Side-chain substitutions in a nanobody against an HTH cro/C1-type protein

The target is an HTH cro/C1-type domain-containing protein from Arthrobacter sp. U41.

Target sequence: MASSMSEAIRGHMGRQHLSGNRLAAMAGVSQNYMAKRLRDDAPLTLDDVESISAALGVPVLALFNETAQLAAKRRLVLIRDTN

Starting nanobody, numbered sequentially along its chain: QVQLQESGGGLVQAGGSLRLSCAASGSTYGIYVMGWYRQAPGKEREFVAGILDNGSTYYADSVKGRFTISRDNAKNTVYLQMNSLKPEDTAVYYCAVFVVSYTSGGRVVVADYFYWGQGTQVTVSS

A model of the two together, with the target as the first chain:
Amino acid sequence: MASSMSEAIRGHMGRQHLSGNRLAAMAGVSQNYMAKRLRDDAPLTLDDVESISAALGVPVLALFNETAQLAAKRRLVLIRDTN
Amino acid sequence: QVQLQESGGGLVQAGGSLRLSCAASGSTYGIYVMGWYRQAPGKEREFVAGILDNGSTYYADSVKGRFTISRDNAKNTVYLQMNSLKPEDTAVYYCAVFVVSYTSGGRVVVADYFYWGQGTQVTVSS
């Protein structure tokens, strides 16, 4: 199941031209750990979100705000798809 | 399951003040972020203000210096004090909360546990 937080993070990675390997190094986690979270195969911890926020140079509340907006957009898309 | 009840909206003249409240009930353990969003007709929902469980706050630029967010953790209630209101602040204001989950090992995980209120109308006349 896709998570809106992982989508927000991937959006920032795209804008900053950061690979998952580079983000993992900056956040202090292994490549495999980061890759699983970025493809939604495992959940992000709150500590992970804080480390990623620091690596991206954005406040943690900005990531949660973006996540909330993406979740609202996904809800609209899901309503259409279930018709 | 978290239920949200907004109150405090209404009609006010430009330059006036309103105080919004939003009480959370139900499974309120793990509420990490509480915040306010707004949606004007024909516009997308936009962030207004947010507050973490530790009291750290974050405001949209358009409201800085005029709006103050606060929370009462004992009541699971978030407030938005809106001063110096402008016609541009006219919108439906939504309370939102984000809830973290705990694993059996006690780790705090982030998932899509966002809860939204039904909204309260704020109308600012010139």

Every structure and binding outcome here is a computed prediction, with no measurement behind it.

Candidate 1. The binder receives Y32L in CDR1 and L52V in CDR2. Its Y32 rests against target L46 and F64, and its L52 against target L61. With both introduced, predicted affinity falls sharply. No reliable bound arrangement emerges, so the new contacts are unknown. Shortening two side chains may leave this hydrophobic surface poorly covered, but their effects cannot be separated. The starting design remains the running best.

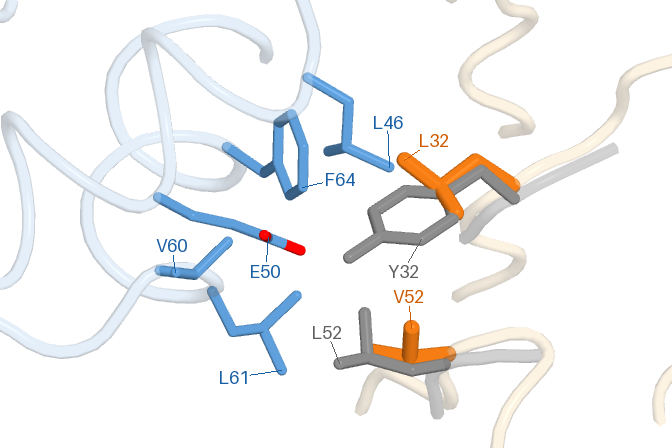
Y32L and L52V, with old side chains in gray, new ones in orange, and target L46, E50, V60, L61 and F64 in blue. In every panel, a dashed line is a polar contact in that particular model; some don't hold up in repeat predictions, and the text doesn't count them.

Candidate 2. V110I and D112E each lengthen a CDR3 side chain. Binder V110 touches target M5, L46, V49 and F64 and shares a backbone hydrogen bond with target L44, while binder D112 hydrogen-bonds to target S4. Versus the running best, the pair is predicted to bind about equally well. Neither new residue holds a steady contact, so the contacts do not explain this tolerance. Neither substitution is kept.

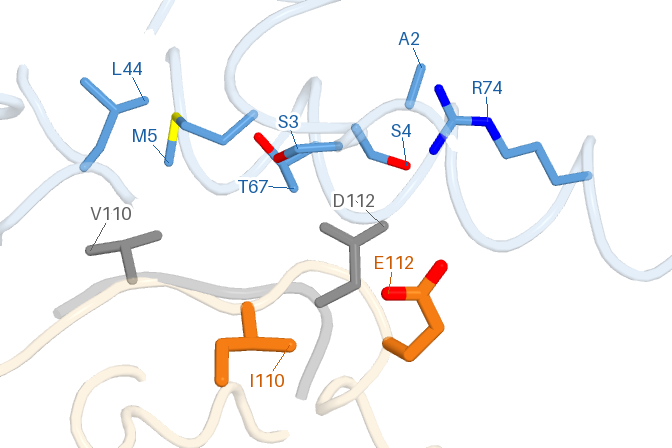
V110I and D112E near target S3, S4, M5, L44 and R74.

Candidate 3. F98L and F114R replace two aromatic rings in CDR3. Binder F98 meets target F64, and binder F114 lies along a target helix at T67, A68 and A71. The pair probably impairs binding severely, according to the prediction, and is dropped. The complex cannot be modelled with confidence. Placing a charged arginine on a largely nonpolar helix face could be costly, although this candidate does not isolate that effect.

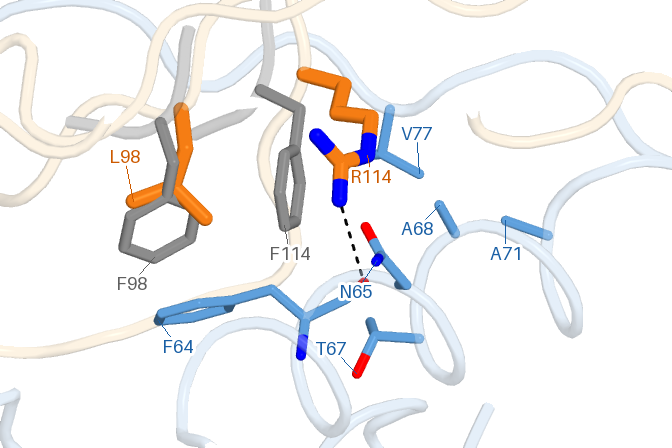
F98L and F114R near target F64, T67, A68 and A71.

Candidate 4. S56M in CDR2 accompanies V108Y in CDR3. Binder S56 only grazes target L61, whereas binder V108 both touches target L46 and shares a backbone hydrogen bond with it. With these introduced, computed affinity holds about steady, and neither is kept. M56 finds no lasting contact, Y108 preserves both interactions, and binder R107 gains a salt bridge to target D47. Position 108 may accept the larger residue because its hydrogen bond uses only main-chain atoms.

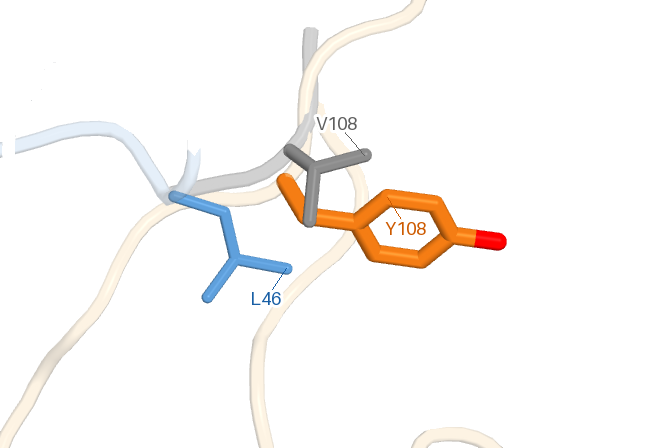
V108Y beside target L46.

Candidate 5. Y32L returns, now with S56N. The binder's tyrosine covers target L46 and F64, and its serine sits at the edge of target L61. Versus the running best, this combination is predicted to bind worse and is set aside. It yields no dependable structure. Suspicion falls on Y32L, the substitution shared with candidate 1, perhaps because leucine lacks the ring's broad surface, but a second substitution is present both times.

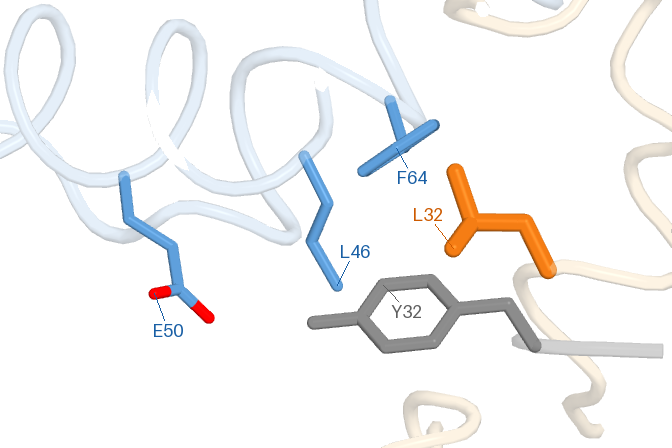
Y32L near target L46, E50 and F64.

Candidate 6. Y58G removes a CDR2 side chain that leans on target L61 and A62. By the prediction, it probably improves binding, and this candidate becomes the running best. G58 retains only a glancing contact with target L61, so added packing does not explain the gain. The tyrosine may have crowded this edge of the interface, or glycine may let the backbone settle more comfortably.

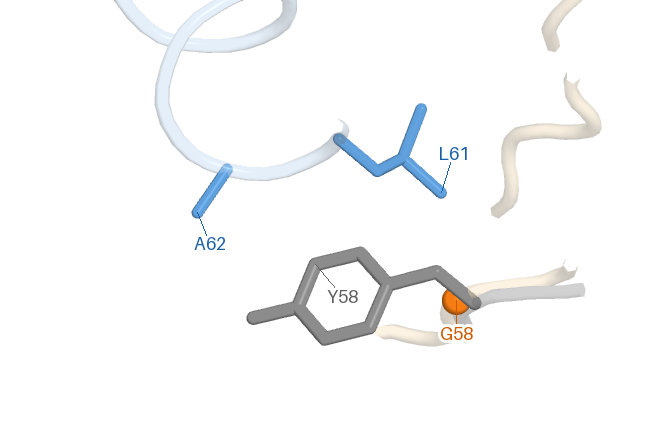
Y58G beside target L61 and A62.

Candidate 7. G50W in CDR2 is paired with V109S in CDR3. Binder G50 scarcely reaches target L61, and binder V109 sits against target P43. With the pair introduced, predicted affinity drops steeply, and both are discarded. No trustworthy complex is obtained. Tryptophan may be too bulky for a site that held glycine, and serine may weaken a nonpolar contact with the proline; either could be responsible.

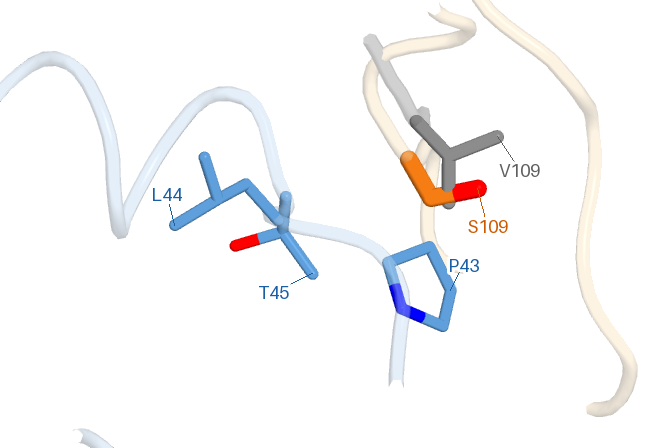
V109S near target P43, L44 and T45.

Candidate 8. G50Q alone places a long polar side chain where the binder's glycine just brushes target L61. Versus the running best, it is expected to bind worse and is not kept. Q50 presses on target L61, and the binder shifts. Binder R107 takes over the backbone bond and packing with target L46 from binder V108, which in turn replaces binder V109 against target P43. Added bulk at position 50 thus appears to move CDR3 out of register by one residue.

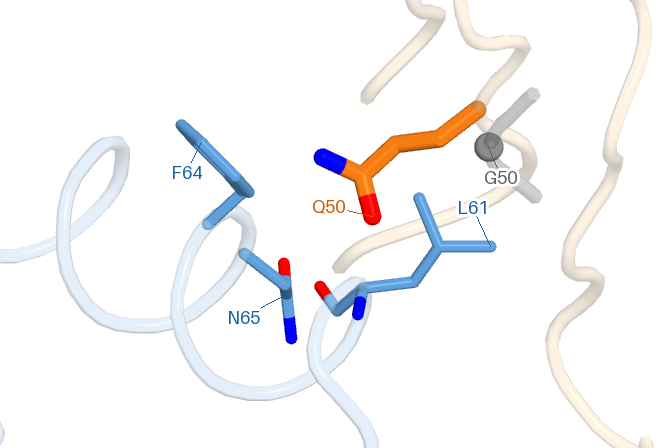
G50Q near target L61, F64 and N65.

Candidate 9. Y32M exchanges the CDR1 ring lying against target L46 and F64 for a flexible side chain. In the prediction, it probably impairs binding, so tyrosine stays. M32 reaches the same two residues, but the binder moves: its V108 loses the backbone bond to target L46, and its V110 leaves target M5 and F64. Together with the two Y32L candidates, this suggests that the rigid ring helps orient the binder in a way that hydrophobicity alone does not.

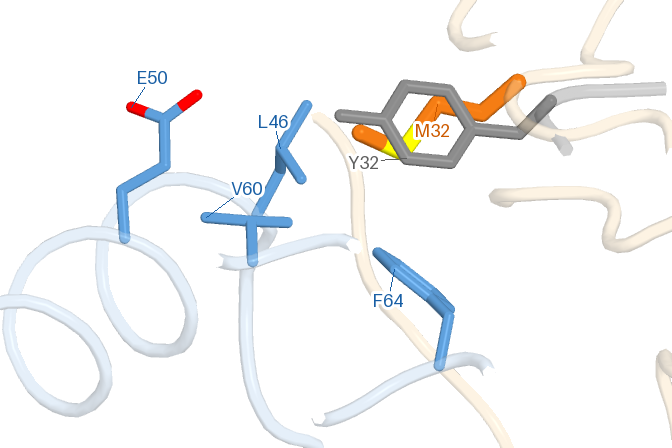
Y32M near target L46, E50, V60 and F64.

Candidate 10. V108A trims the CDR3 residue that touches target L46 and hydrogen-bonds to its backbone. With alanine introduced, predicted affinity rises, and V108A joins Y58G in the running best. A108 keeps both interactions, while binder V110 loses its contact with target L46. These contacts offer no clear reason for the gain. Since valine, tyrosine and alanine all support the hydrogen bond, the position seems to depend more on its backbone than on side-chain bulk.

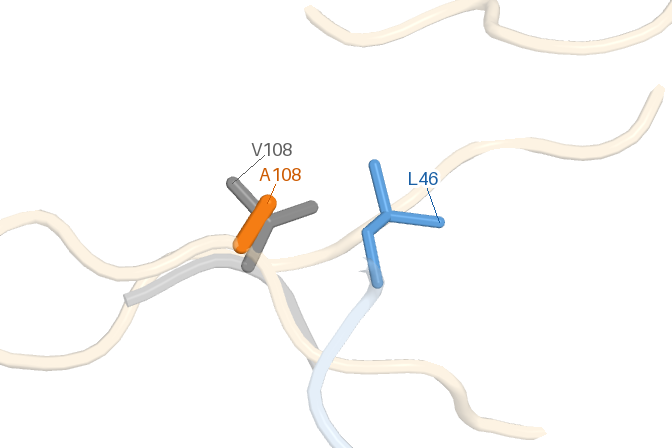
V108A beside target L46.

Candidate 11. L52I moves the branch point of a CDR2 side chain that rests on target L61. Versus the running best, it is predicted to bind about equally well, and leucine is retained. I52 keeps that contact and also reaches target V60. The two isomers presumably cover this nonpolar patch similarly, and the extra neighbour brings no evident benefit.

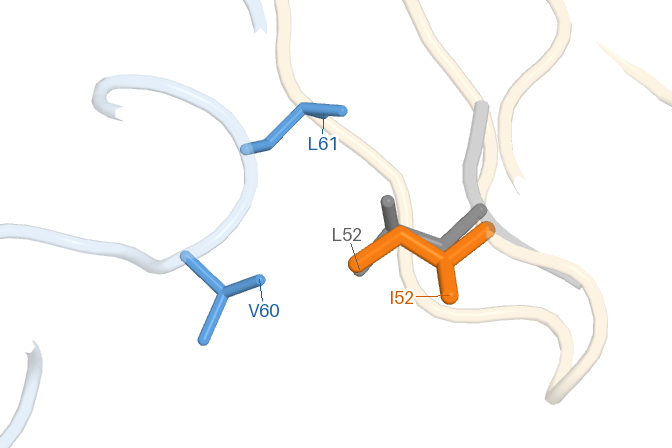
L52I beside target V60 and L61.

Candidate 12. G50Q is now combined with F114M. Binder G50 lies at the margin of target L61, and binder F114 spans target T67, A68 and A71. The pair probably impairs binding, as computed, and is not carried forward. Q50 meets target L61 and N65, M114 keeps only target A68, and binder F98 picks up target T67. G50Q is already unfavorable alone in candidate 8, so the decline cannot be assigned to methionine's smaller footprint.

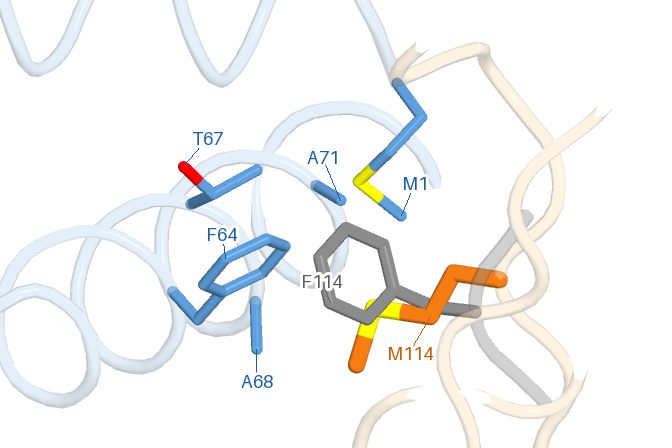
F114M near target F64, T67, A68 and A71.

Candidate 13. F98L, this time alone, replaces the CDR3 ring that contacts target F64. With it introduced, modelled affinity is essentially unchanged, and phenylalanine stays. L98 still meets target F64, and binder V109 gains a contact with target L44. An aliphatic side chain apparently suffices here. This points toward F114R as the main liability in candidate 3, although the surrounding design has since changed.

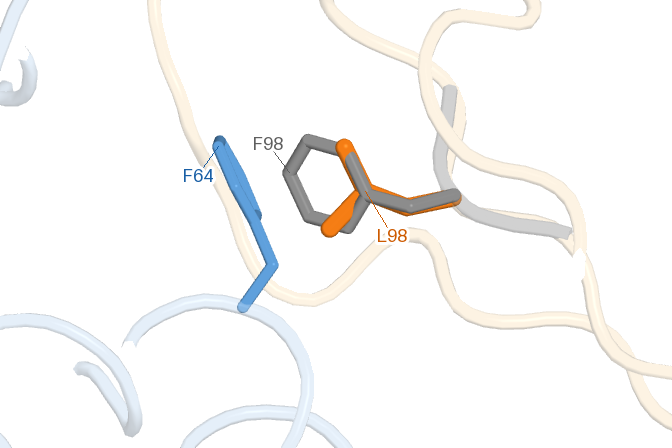
F98L beside target F64.

Candidate 14. G50S and F114W enlarge two binder residues: the glycine that skims target L61, and the phenylalanine on target T67, A68 and A71. Versus the running best, the pair is predicted to bind better, and both are carried forward. S50 remains marginal, whereas W114 keeps the helix contacts, reaches target F64 and hydrogen-bonds to target T67. Binder Y37, V110 and D112 gain contacts with target A68, L46 and S3, respectively. The indole, with its broad face and NH donor, plausibly suits this alanine- and threonine-lined surface, but neither substitution can be credited alone.

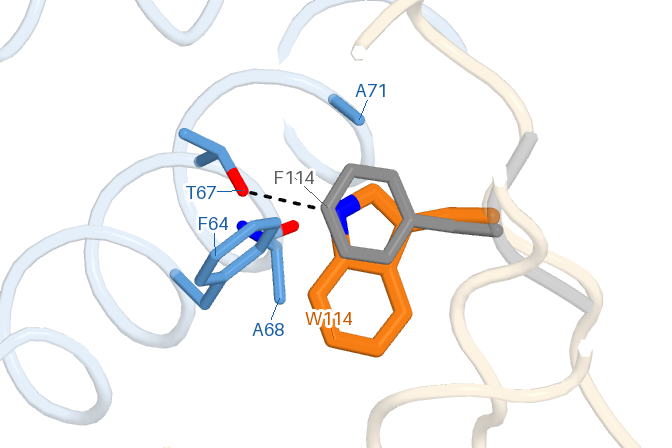
F114W near target F64, T67, A68 and A71.

Candidate 15. W114P removes the CDR3 indole that covers target F64, T67, A68 and A71 and bonds to the threonine. By the prediction, it probably makes little difference to binding, and tryptophan is retained. P114 touches only target A68, and binder Y37, V109 and V110 lose interactions with target N65, T45 and M5, respectively. Meanwhile, binder framework residues E44 and R45 reach target K73 and A72, and the backbone of binder F47 hydrogen-bonds to target Q69. These gains may offset the losses, so a large aromatic residue does not seem essential.

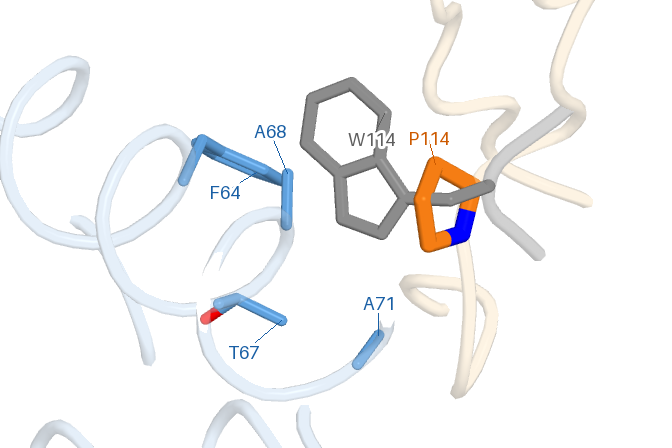
W114P near target F64, T67, A68 and A71.

Candidate 16. D112P replaces a CDR3 aspartate that now touches target S3 and S4, hydrogen-bonds to S4 and forms a salt bridge with target R74. With proline introduced, predicted affinity falls, and aspartate stays. P112 has no persistent contact, and binder V110 loses target L46. Because E112 also lacks steady contacts in candidate 2, where the pair is tolerated, proline's restriction of the backbone may matter alongside the lost polar interactions.

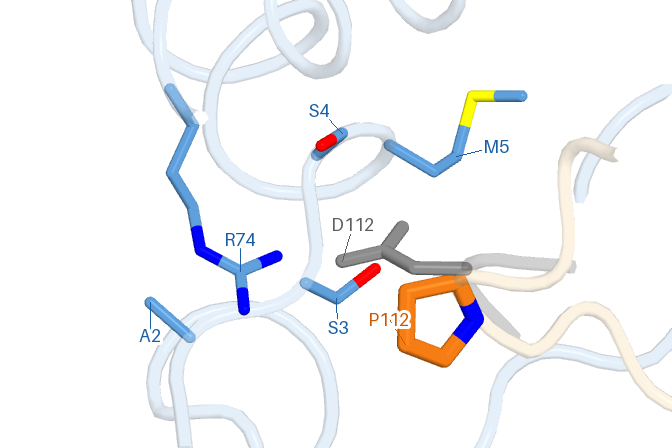
D112P near target A2, S3, S4, M5 and R74.

The best design overall is candidate 14, which carries G50S, Y58G, V108A and F114W. It is predicted to bind far better than the starting nanobody, with moderate confidence in the modelled interface.

Final sequence: QVQLQESGGGLVQAGGSLRLSCAASGSTYGIYVMGWYRQAPGKEREFVASILDNGSTGYADSVKGRFTISRDNAKNTVYLQMNSLKPEDTAVYYCAVFVVSYTSGGRAVVADYWYWGQGTQVTVSS

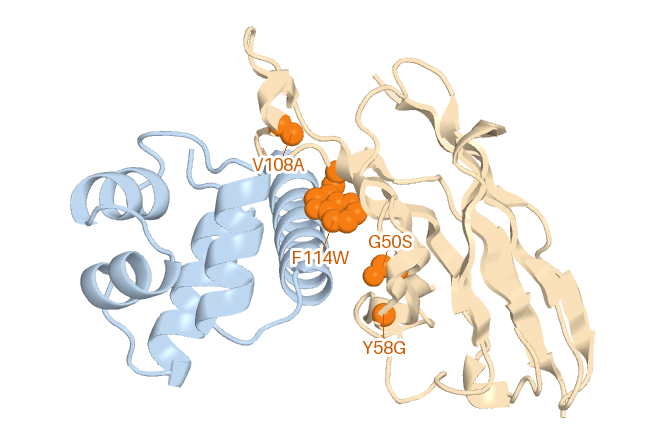
The final complex, with the target in pale blue, the binder in pale orange and the side chains that differ from the start as orange spheres.

The predictions favor a binder that covers the target's hydrophobic L46, L61 and F64, here through binder Y32, V33, L52, F98 and V100. Position 32 does best with its aromatic ring, while 52 tolerates isoleucine and 98 tolerates leucine. Binder positions 108 and 110 supply backbone hydrogen bonds to target L46 and L44, with small alanine preferred at 108 and valines providing packing at 109 and 110.

Along the target helix from F64 to A72, the modelled interface uses binder framework residues Y37, F47 and W116, together with an uncharged residue at 114. Tryptophan there, paired with serine at 50, belongs to the best design, although proline fares similarly with rearranged contacts. Aspartate at binder position 112 complements target S4 and R74.

The predictions also favor small residues at binder positions 50 and 58, beside target L61. They disfavor glutamine at 50, methionine at 32 and proline at 112 and, on the weaker evidence of paired substitutions, leucine at 32, tryptophan at 50 and arginine at 114. Preserving the binder's orientation and CDR3 register appears to count for more than simply adding contacts.